The surface this binder covers is a largely hydrophobic stretch of helices, edged by an acidic loop, on the ECF-subfamily RNA polymerase sigma-24 subunit of Hallella multisaccharivorax. The binder is a 64-residue miniprotein of two helices joined by a loop. All structures here are computed, and every effect on binding is a judgement drawn from a predicted interface, with nothing measured.

The target sequence: MTEERLIANLRKGRQSALSEIYDLYAQELLVFCFSYTKSKQDAEEVVQDSFLRLWEMRSSIRSDHSLKSLLFKIAKNRVIDLFRSNLNSKIFADYLLFQQSDAVNESADMDYDGYRLLVDKVLMKLPPSQREIVRLSDFDGLNNSQIAQKLNITEKTVRNQLSAGNQLFYKLLKNALKFLCFIFSLSLG

The starting binder: MSEKYRKKKEILLRRLERILDILENPPENSPRAGGFSQNDILFMIYFIIELWEKVEKEEKEEEQ

The two are predicted to dock like this:
Amino acid sequence: MTEERLIANLRKGRQSALSEIYDLYAQELLVFCFSYTKSKQDAEEVVQDSFLRLWEMRSSIRSDHSLKSLLFKIAKNRVIDLFRSNLNSKIFADYLLFQQSDAVNESADMDYDGYRLLVDKVLMKLPPSQREIVRLSDFDGLNNSQIAQKLNITEKTVRNQLSAGNQLFYKLLKNALKFLCFIFSLSLG
Amino acid sequence: MSEKYRKKKEILLRRLERILDILENPPENSPRAGGFSQNDILFMIYFIIELWEKVEKEEKEEEQ
Repeated sequence: MTEERLIANLRKGRQSALSEIYDLYAQELLVFCFSYTKSKQDAEEVVQDSFLRLWEMRSSIRSDHSLKSLLFKIAKNRVIDLFRSNLNSKIFADYLLFQQSDAVNESADMDYDGYRLLVDKVLMKLPPSQREIVRLSDFDGLNNSQIAQKLNITEKTVRNQLSAGNQLFYKLLKNALKFLCFIFSLSLG
Repeated sequence: MSEKYRKKKEILLRRLERILDILENPPENSPRAGGFSQNDILFMIYFIIELWEKVEKEEKEEEQ
């Protein structure tokens, strides 16, 4: 079995090619991702996302590419993005983008399941159609074309609903933050 | 409230207020609030809430 055959079948949209590539590389990729994330759950997510990304870009893959090198590059970039978006990791806490290093010098042992439940609660305040599109875009990382295909709607509809949903989501965040700041300030007296 | 825990809470409140300021006064020409995704912002809020609750739990335990 050659990578050239796998690339050709992948470019043709043969899902069996993706399965073969998964069987060849998934375990090695998982070990690689874990060495950075230090979390089996995060590493498993990165592995799955990397294969999905490979499938999405299948028509752009050149026949002279190394599949292994491309797949690991995708995974490495995803790990870097995960660090930037993940507040619960010790690394992200040190990476905070607020440019202020006032130290509450604490590591947080936060439960990702608890965070995911909070995300779901906030999203439930959006209208159903906007909720699904905002979740797919800003929390699951799909682009507008992918969302349109998944939901069987036009990209124009995705853009319009996402714009409305994001505006409402930011308004809900601002209102919640104002309330939290007020409550916390009262607790300080 | 002990000064140790008051200082920790004040830092957490300032971080929360910083996030609010970014949302209310986003940089011009930014497609997002300060370049952060909604997932990033919500996770930062959740993180501050969890740290605040941890500080309150520690304070209560020391009072006993």

At the outset, the binder's first helix lays L13, L16, I19, L20 and L23 along the target helix running from Y170 to L188. Its second helix reaches target M110, Y115, F139 and their neighbours. This is the current lead, and each design is made from the lead of the moment and compared with it.

Is complex formation predicted to be favoured or disfavoured by F36L with F43L? Neither, and the lead stays. In the binder's loop, F36 only grazes target Y170, whereas leucine meets target I91 and F92. On the second helix, L43 keeps the phenylalanine's contacts with target M110 and Y115 and adds target Y36. Binder R18 also gains a salt bridge to target D94. Neither aromatic ring appears essential when leucine takes over.

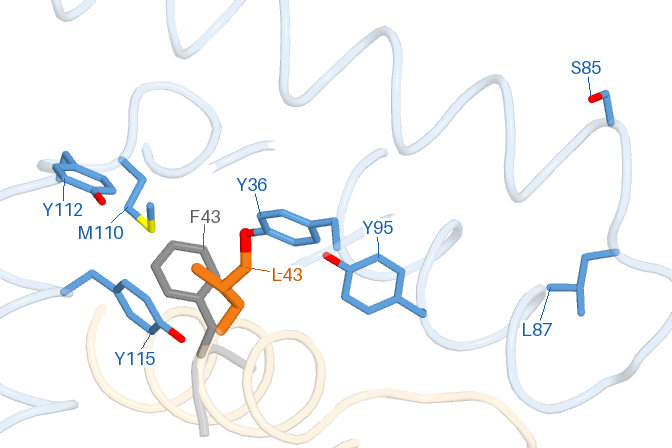
F43L near target Y36, M110 and Y115, with the old side chain gray, the new one orange and target residues blue. These views use one predicted model apiece and draw its polar contacts as dashes; the text goes by what most predictions agree on, which may be fewer bonds.

Does the design carrying I22L and Q38I gain or lose predicted affinity? It gains, and becomes the current lead. Position 22, on the first helix, has no lasting contact with the target either way. On the second helix, Q38 hydrogen-bonds to target D138 and N166. Isoleucine gives up those bonds, stays against target N166, F169 and Y170, and adds F139. A nonpolar side chain plausibly suits this aromatic pocket better, although I22L may contribute too.

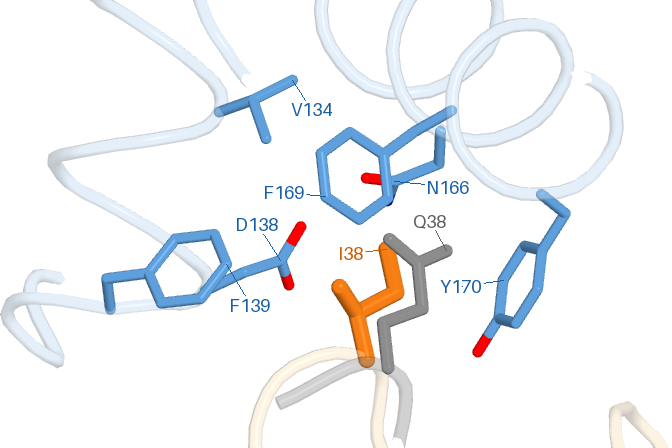
Q38I among target D138, F139, N166, F169 and Y170.

How is the computed favourability of binding affected by K9W and Y46N? It falls steeply. In the lead, binder K9 rests against target L188, and binder Y46 spreads over target M110, G114, Y115 and L118. The new design cannot be placed reliably on the target, so its contacts are unknown. Trading a broad ring for a small amide is a likely cost, but the bulky tryptophan could also be responsible.

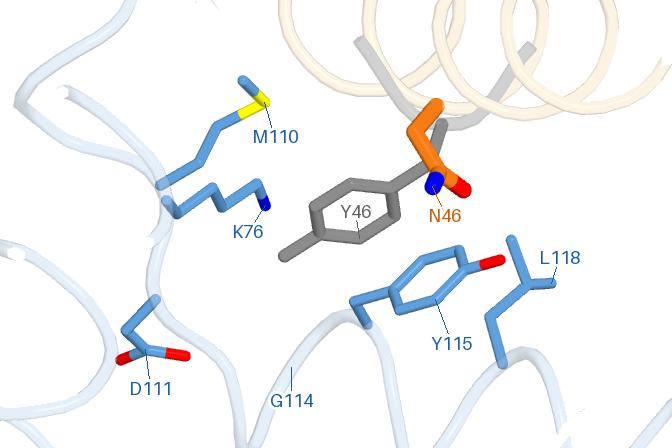
Y46N laid onto the earlier design's pose, near target M110, G114, Y115 and L118.

Do R18G and I45Y favour or disfavour the modelled complex? They disfavour it. Position 18 holds no regular contact before or after. Binder I45 touches target L177, and tyrosine extends to L118, L173 and L180 as well, while the binder moves on the target. More contact need not mean a better fit: the ring may be too large for this spot, or glycine may weaken the first helix.

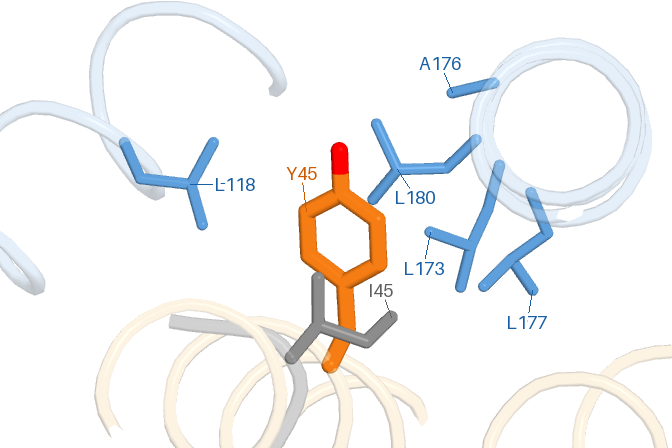
I45Y beside target L118, L173, L177 and L180.

Is predicted affinity gained or lost with I19F and L42G? A great deal is lost. In the lead, binder I19 leans on target L177, and binder L42, on the second helix, sits against target Y115, V119 and V122. No trustworthy arrangement emerges for the new complex. Glycine removes a side chain and tends to destabilise helices, while phenylalanine may crowd position 19; the two effects cannot be separated.

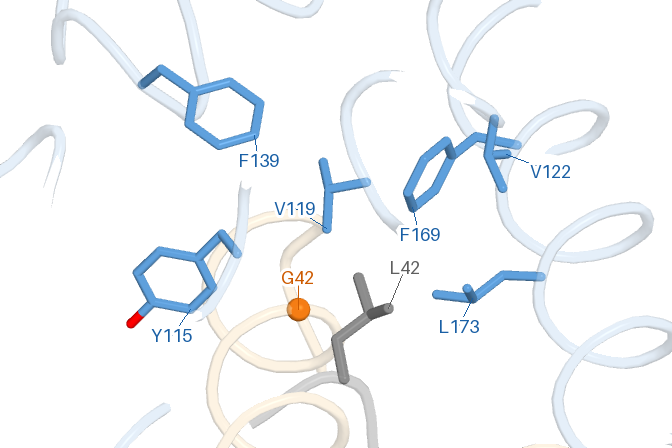
L42G facing target Y115, V119 and V122.

What do N39Q and E58L do to the calculated favourability of binding? It goes down. Binder N39 hydrogen-bonds to target S35 and Y115. Glutamine keeps the backbone bond to Y115 and a contact with target F139, but loses the side-chain bonds, and the binder settles differently. Position 58, late in the second helix, engages the target in neither form. The likeliest reading is that the longer side chain carries its amide past its partners.

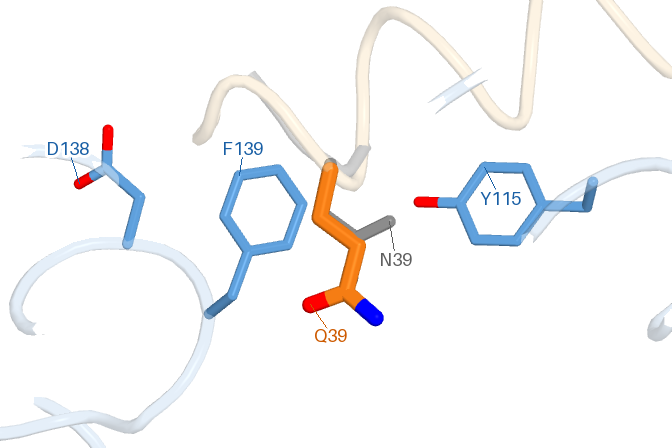
N39Q near target Y115, D138 and F139, with the old binder laid onto the new pose.

Is the complex expected to form more or less readily with I49L and E50R? More readily, and this design takes over as the current lead. On the second helix, I49 only brushes target L180, whereas leucine nestles against both L180 and F184. Binder L42 also picks up target L118. Leucine's branch lies farther from the backbone, which may help it reach. Position 50 shows no persistent contact here, though a positive charge could suit the target's acidic loop, so the credit stays with the pair.

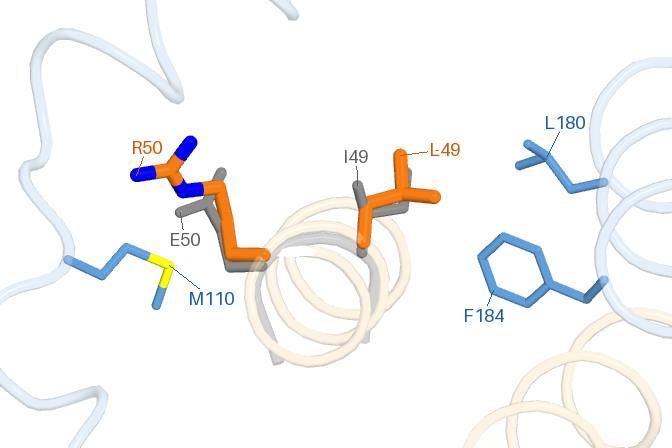
I49L and E50R with target M110, L180 and F184.

Would the D40W design gain or lose affinity in the prediction? There is neither gain nor loss, so the lead is kept. Binder D40, on the second helix, hardly reaches target K38. Tryptophan finds target Y36, but binder F43 loses target S35 and K38, and binder F36 loses target S89. The new contact seems merely to trade against the old ones.

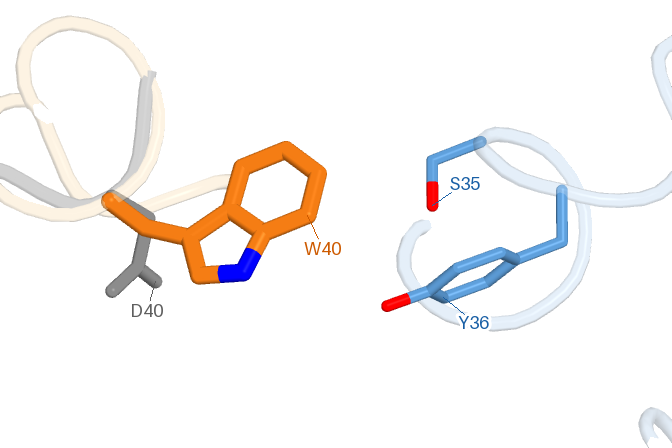
D40W near target S35 and Y36, with the old binder laid onto the new pose.

How does the modelled favourability of binding respond to L20I? It drops. Binder L20 lies against target K174, L177 and K178, and isoleucine keeps only the latter two. A few contacts appear elsewhere, but binder L23 loses target L177, binder L42 loses target L118, and binder W52 loses target S187. As the only replacement, it shows that shape matters here even at equal size, perhaps because branching next to the backbone disturbs how the helices meet.

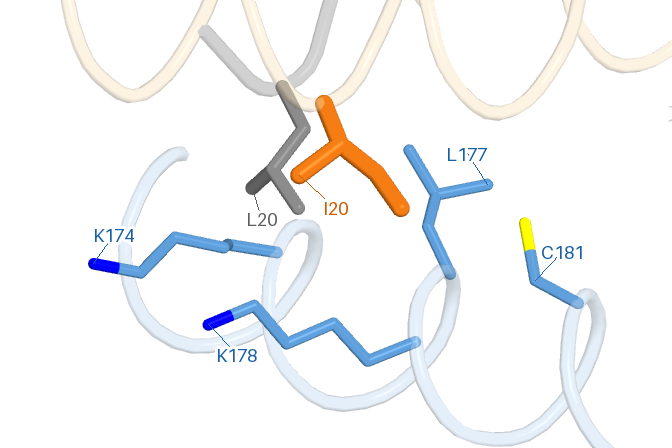
L20I against target K174, L177, K178 and C181.

Do F43H and M44N help or hinder predicted complex formation? They leave it about the same, and neither is carried forward. Binder H43 keeps its contact and backbone hydrogen bond with target Y115, but lets go of target S35 and K38. Binder M44 touches target F92 and Y95, while asparagine scarcely reaches F92. This edge of the interface appears to tolerate more polar side chains.

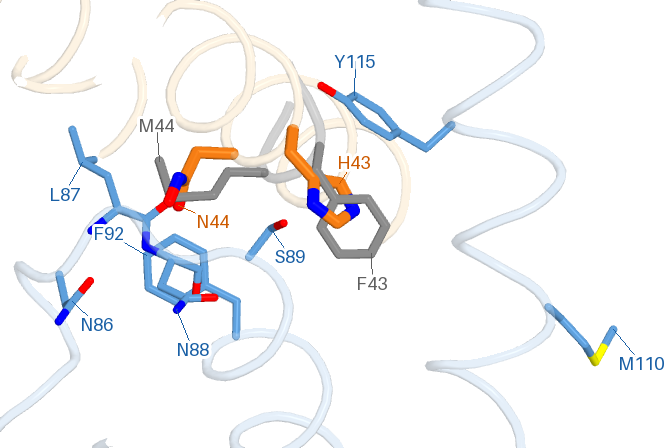
F43H and M44N with target F92, M110 and Y115.

Does P26R bring a gain or a loss in computed affinity? A gain, making this design the current lead. Proline in the binder's loop has no settled contact, while arginine lies against target Y170. Binder N29 now hydrogen-bonds to target Q167, the backbone of binder P31 bonds to target Y170, and binder L42 reaches target F169. The gain comes despite losses that include the salt bridge from binder E24 to target K178. Arginine suits an aromatic surface, and removing proline may also free the loop to approach.

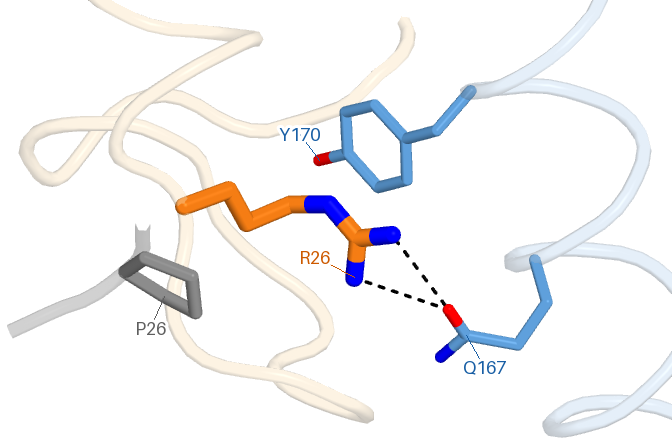
P26R beside target Q167 and Y170.

Where does the predicted favourability of binding go with R15E and L42N? Down. On the first helix, R15 skims target F98, while glutamate meets target L87. Binder L42 touches target Y115, L118, V119, F139 and F169; asparagine retains only Y115 and V119, hydrogen-bonding to the Y115 backbone. The binder repositions, and its N39 loses its bonds to target Y115. An amide may sit awkwardly in this greasy pocket, but the charge reversal at 15 could equally be the cause.

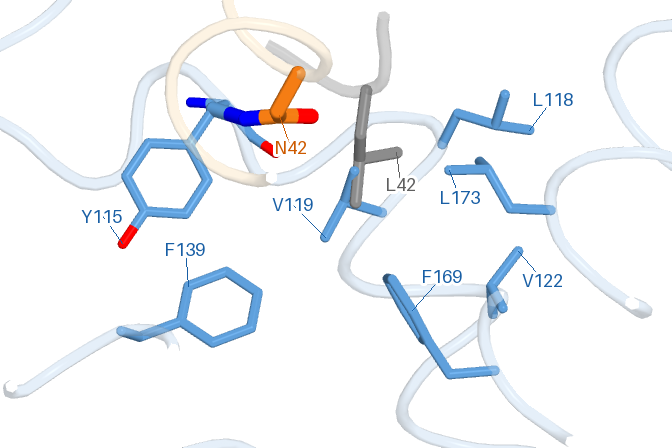
L42N among target Y115, L118, V119, F139 and F169.

Is the modelled complex favoured or disfavoured by N29G with L42S? Neither, so the lead stands. Glycine forfeits the binder loop's hydrogen bond to target Q167, and serine at 42 touches only target Y115. The contacts do not explain why this costs so little. The result does warn against blaming the earlier losses simply on the removal of L42.

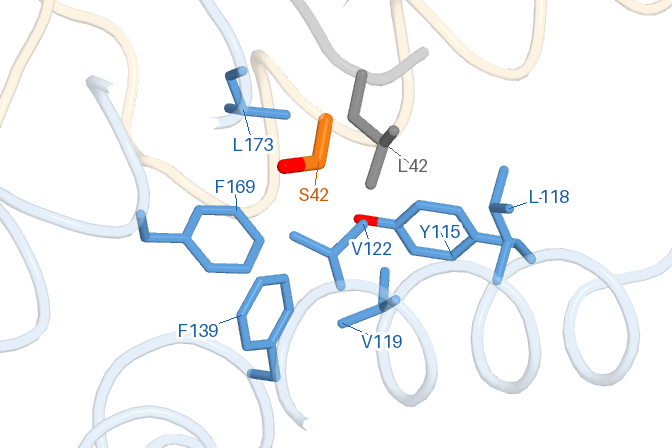
L42S facing target Y115, L118, V119, F139 and F169.

Do R26G and F47N add to or subtract from the expected affinity? They subtract from it. Binder G26 loses target Y170, and on the second helix N47 only grazes target A108 and M110, where phenylalanine rested on M110. The binder shifts, its N29 parts from target Q167, and its E24 regains the salt bridge to target K178. This undoes several changes that came with P26R, which suggests that the arginine side chain itself matters, though F47N may share the cost.

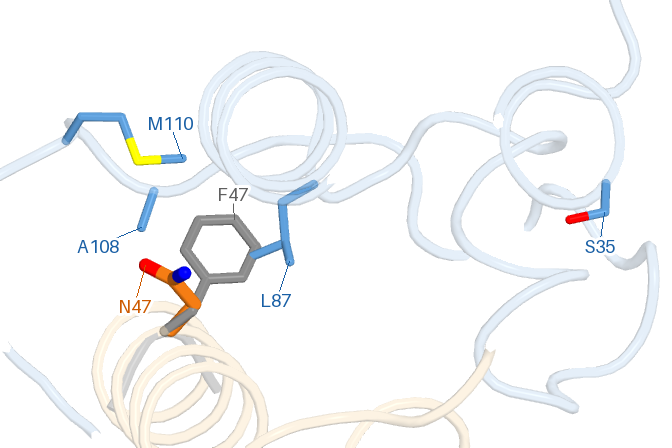
F47N near target A108 and M110.

How is the computed favourability of binding changed by K9E and L42K? It falls sharply, and no dependable placement is found for the binder. Glutamate reverses the charge beside target L188, and lysine puts a charge where leucine met target Y115, L118, V119, F139 and F169. Burying that charge would probably cost more than accommodating a small, neutral serine. Still, both designs that replace binder K9 fare very badly, so position 9 may matter too.

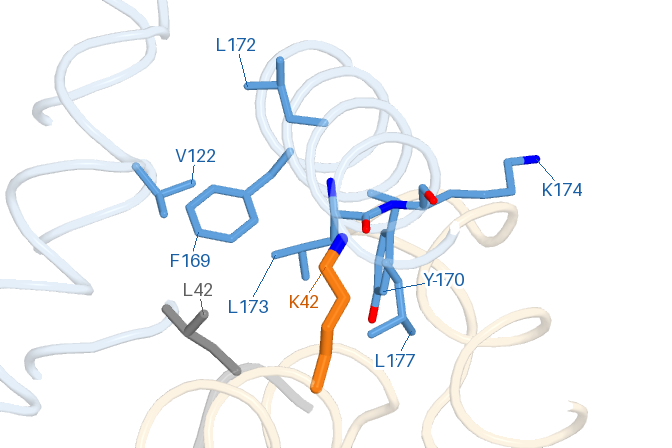
L42K laid onto the earlier design's pose, near target V122, F169 and L173.

The best design overall is the lead reached with P26R, which also carries I22L, Q38I, I49L and E50R. It is predicted to bind far better than the start, with a confidently modelled interface. In that model, binder R50 hydrogen-bonds to the backbone of target D109, and binder K54 forms a salt bridge with target E106.

Its sequence: MSEKYRKKKEILLRRLERILDLLENRPENSPRAGGFSINDILFMIYFILRLWEKVEKEEKEEEQ

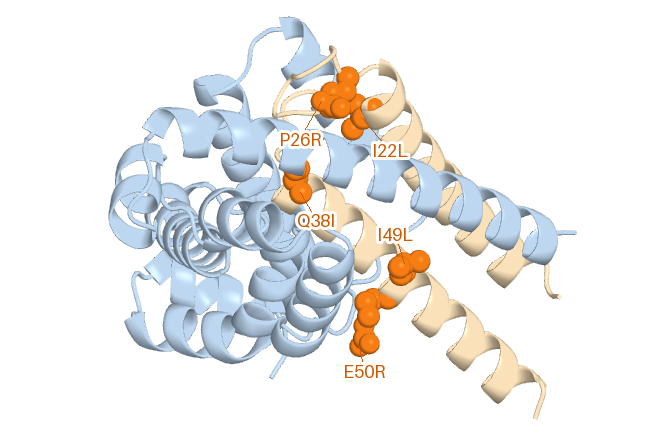
The whole final complex, with the target pale blue, the binder pale orange and the side chains that differ from the start as orange spheres.

For this target, the predictions favour a row of aliphatic side chains along its helix from Y170 to L188, supplied by binder positions 13, 16, 19, 20, 23, 45 and 49, with leucine preferred to isoleucine at 20 and probably at 49. They also favour arginine at binder position 26 against target Y170. With less certainty, because the replacements came in pairs, they favour isoleucine at 38 in the target's aromatic pocket, asparagine at 39 for target Y115, and aromatic rings at 46 and 47 over target M110, with lysine kept at 9 and arginine at 50.

Binder positions 36, 40, 43 and 44 look forgiving. Position 42 carries leucine in the best design, yet tolerates serine alongside N29G. The computed losses argue for avoiding glycine, asparagine or lysine there, large rings at 19 and 45, and glycine within the helices, though none of these is tested alone.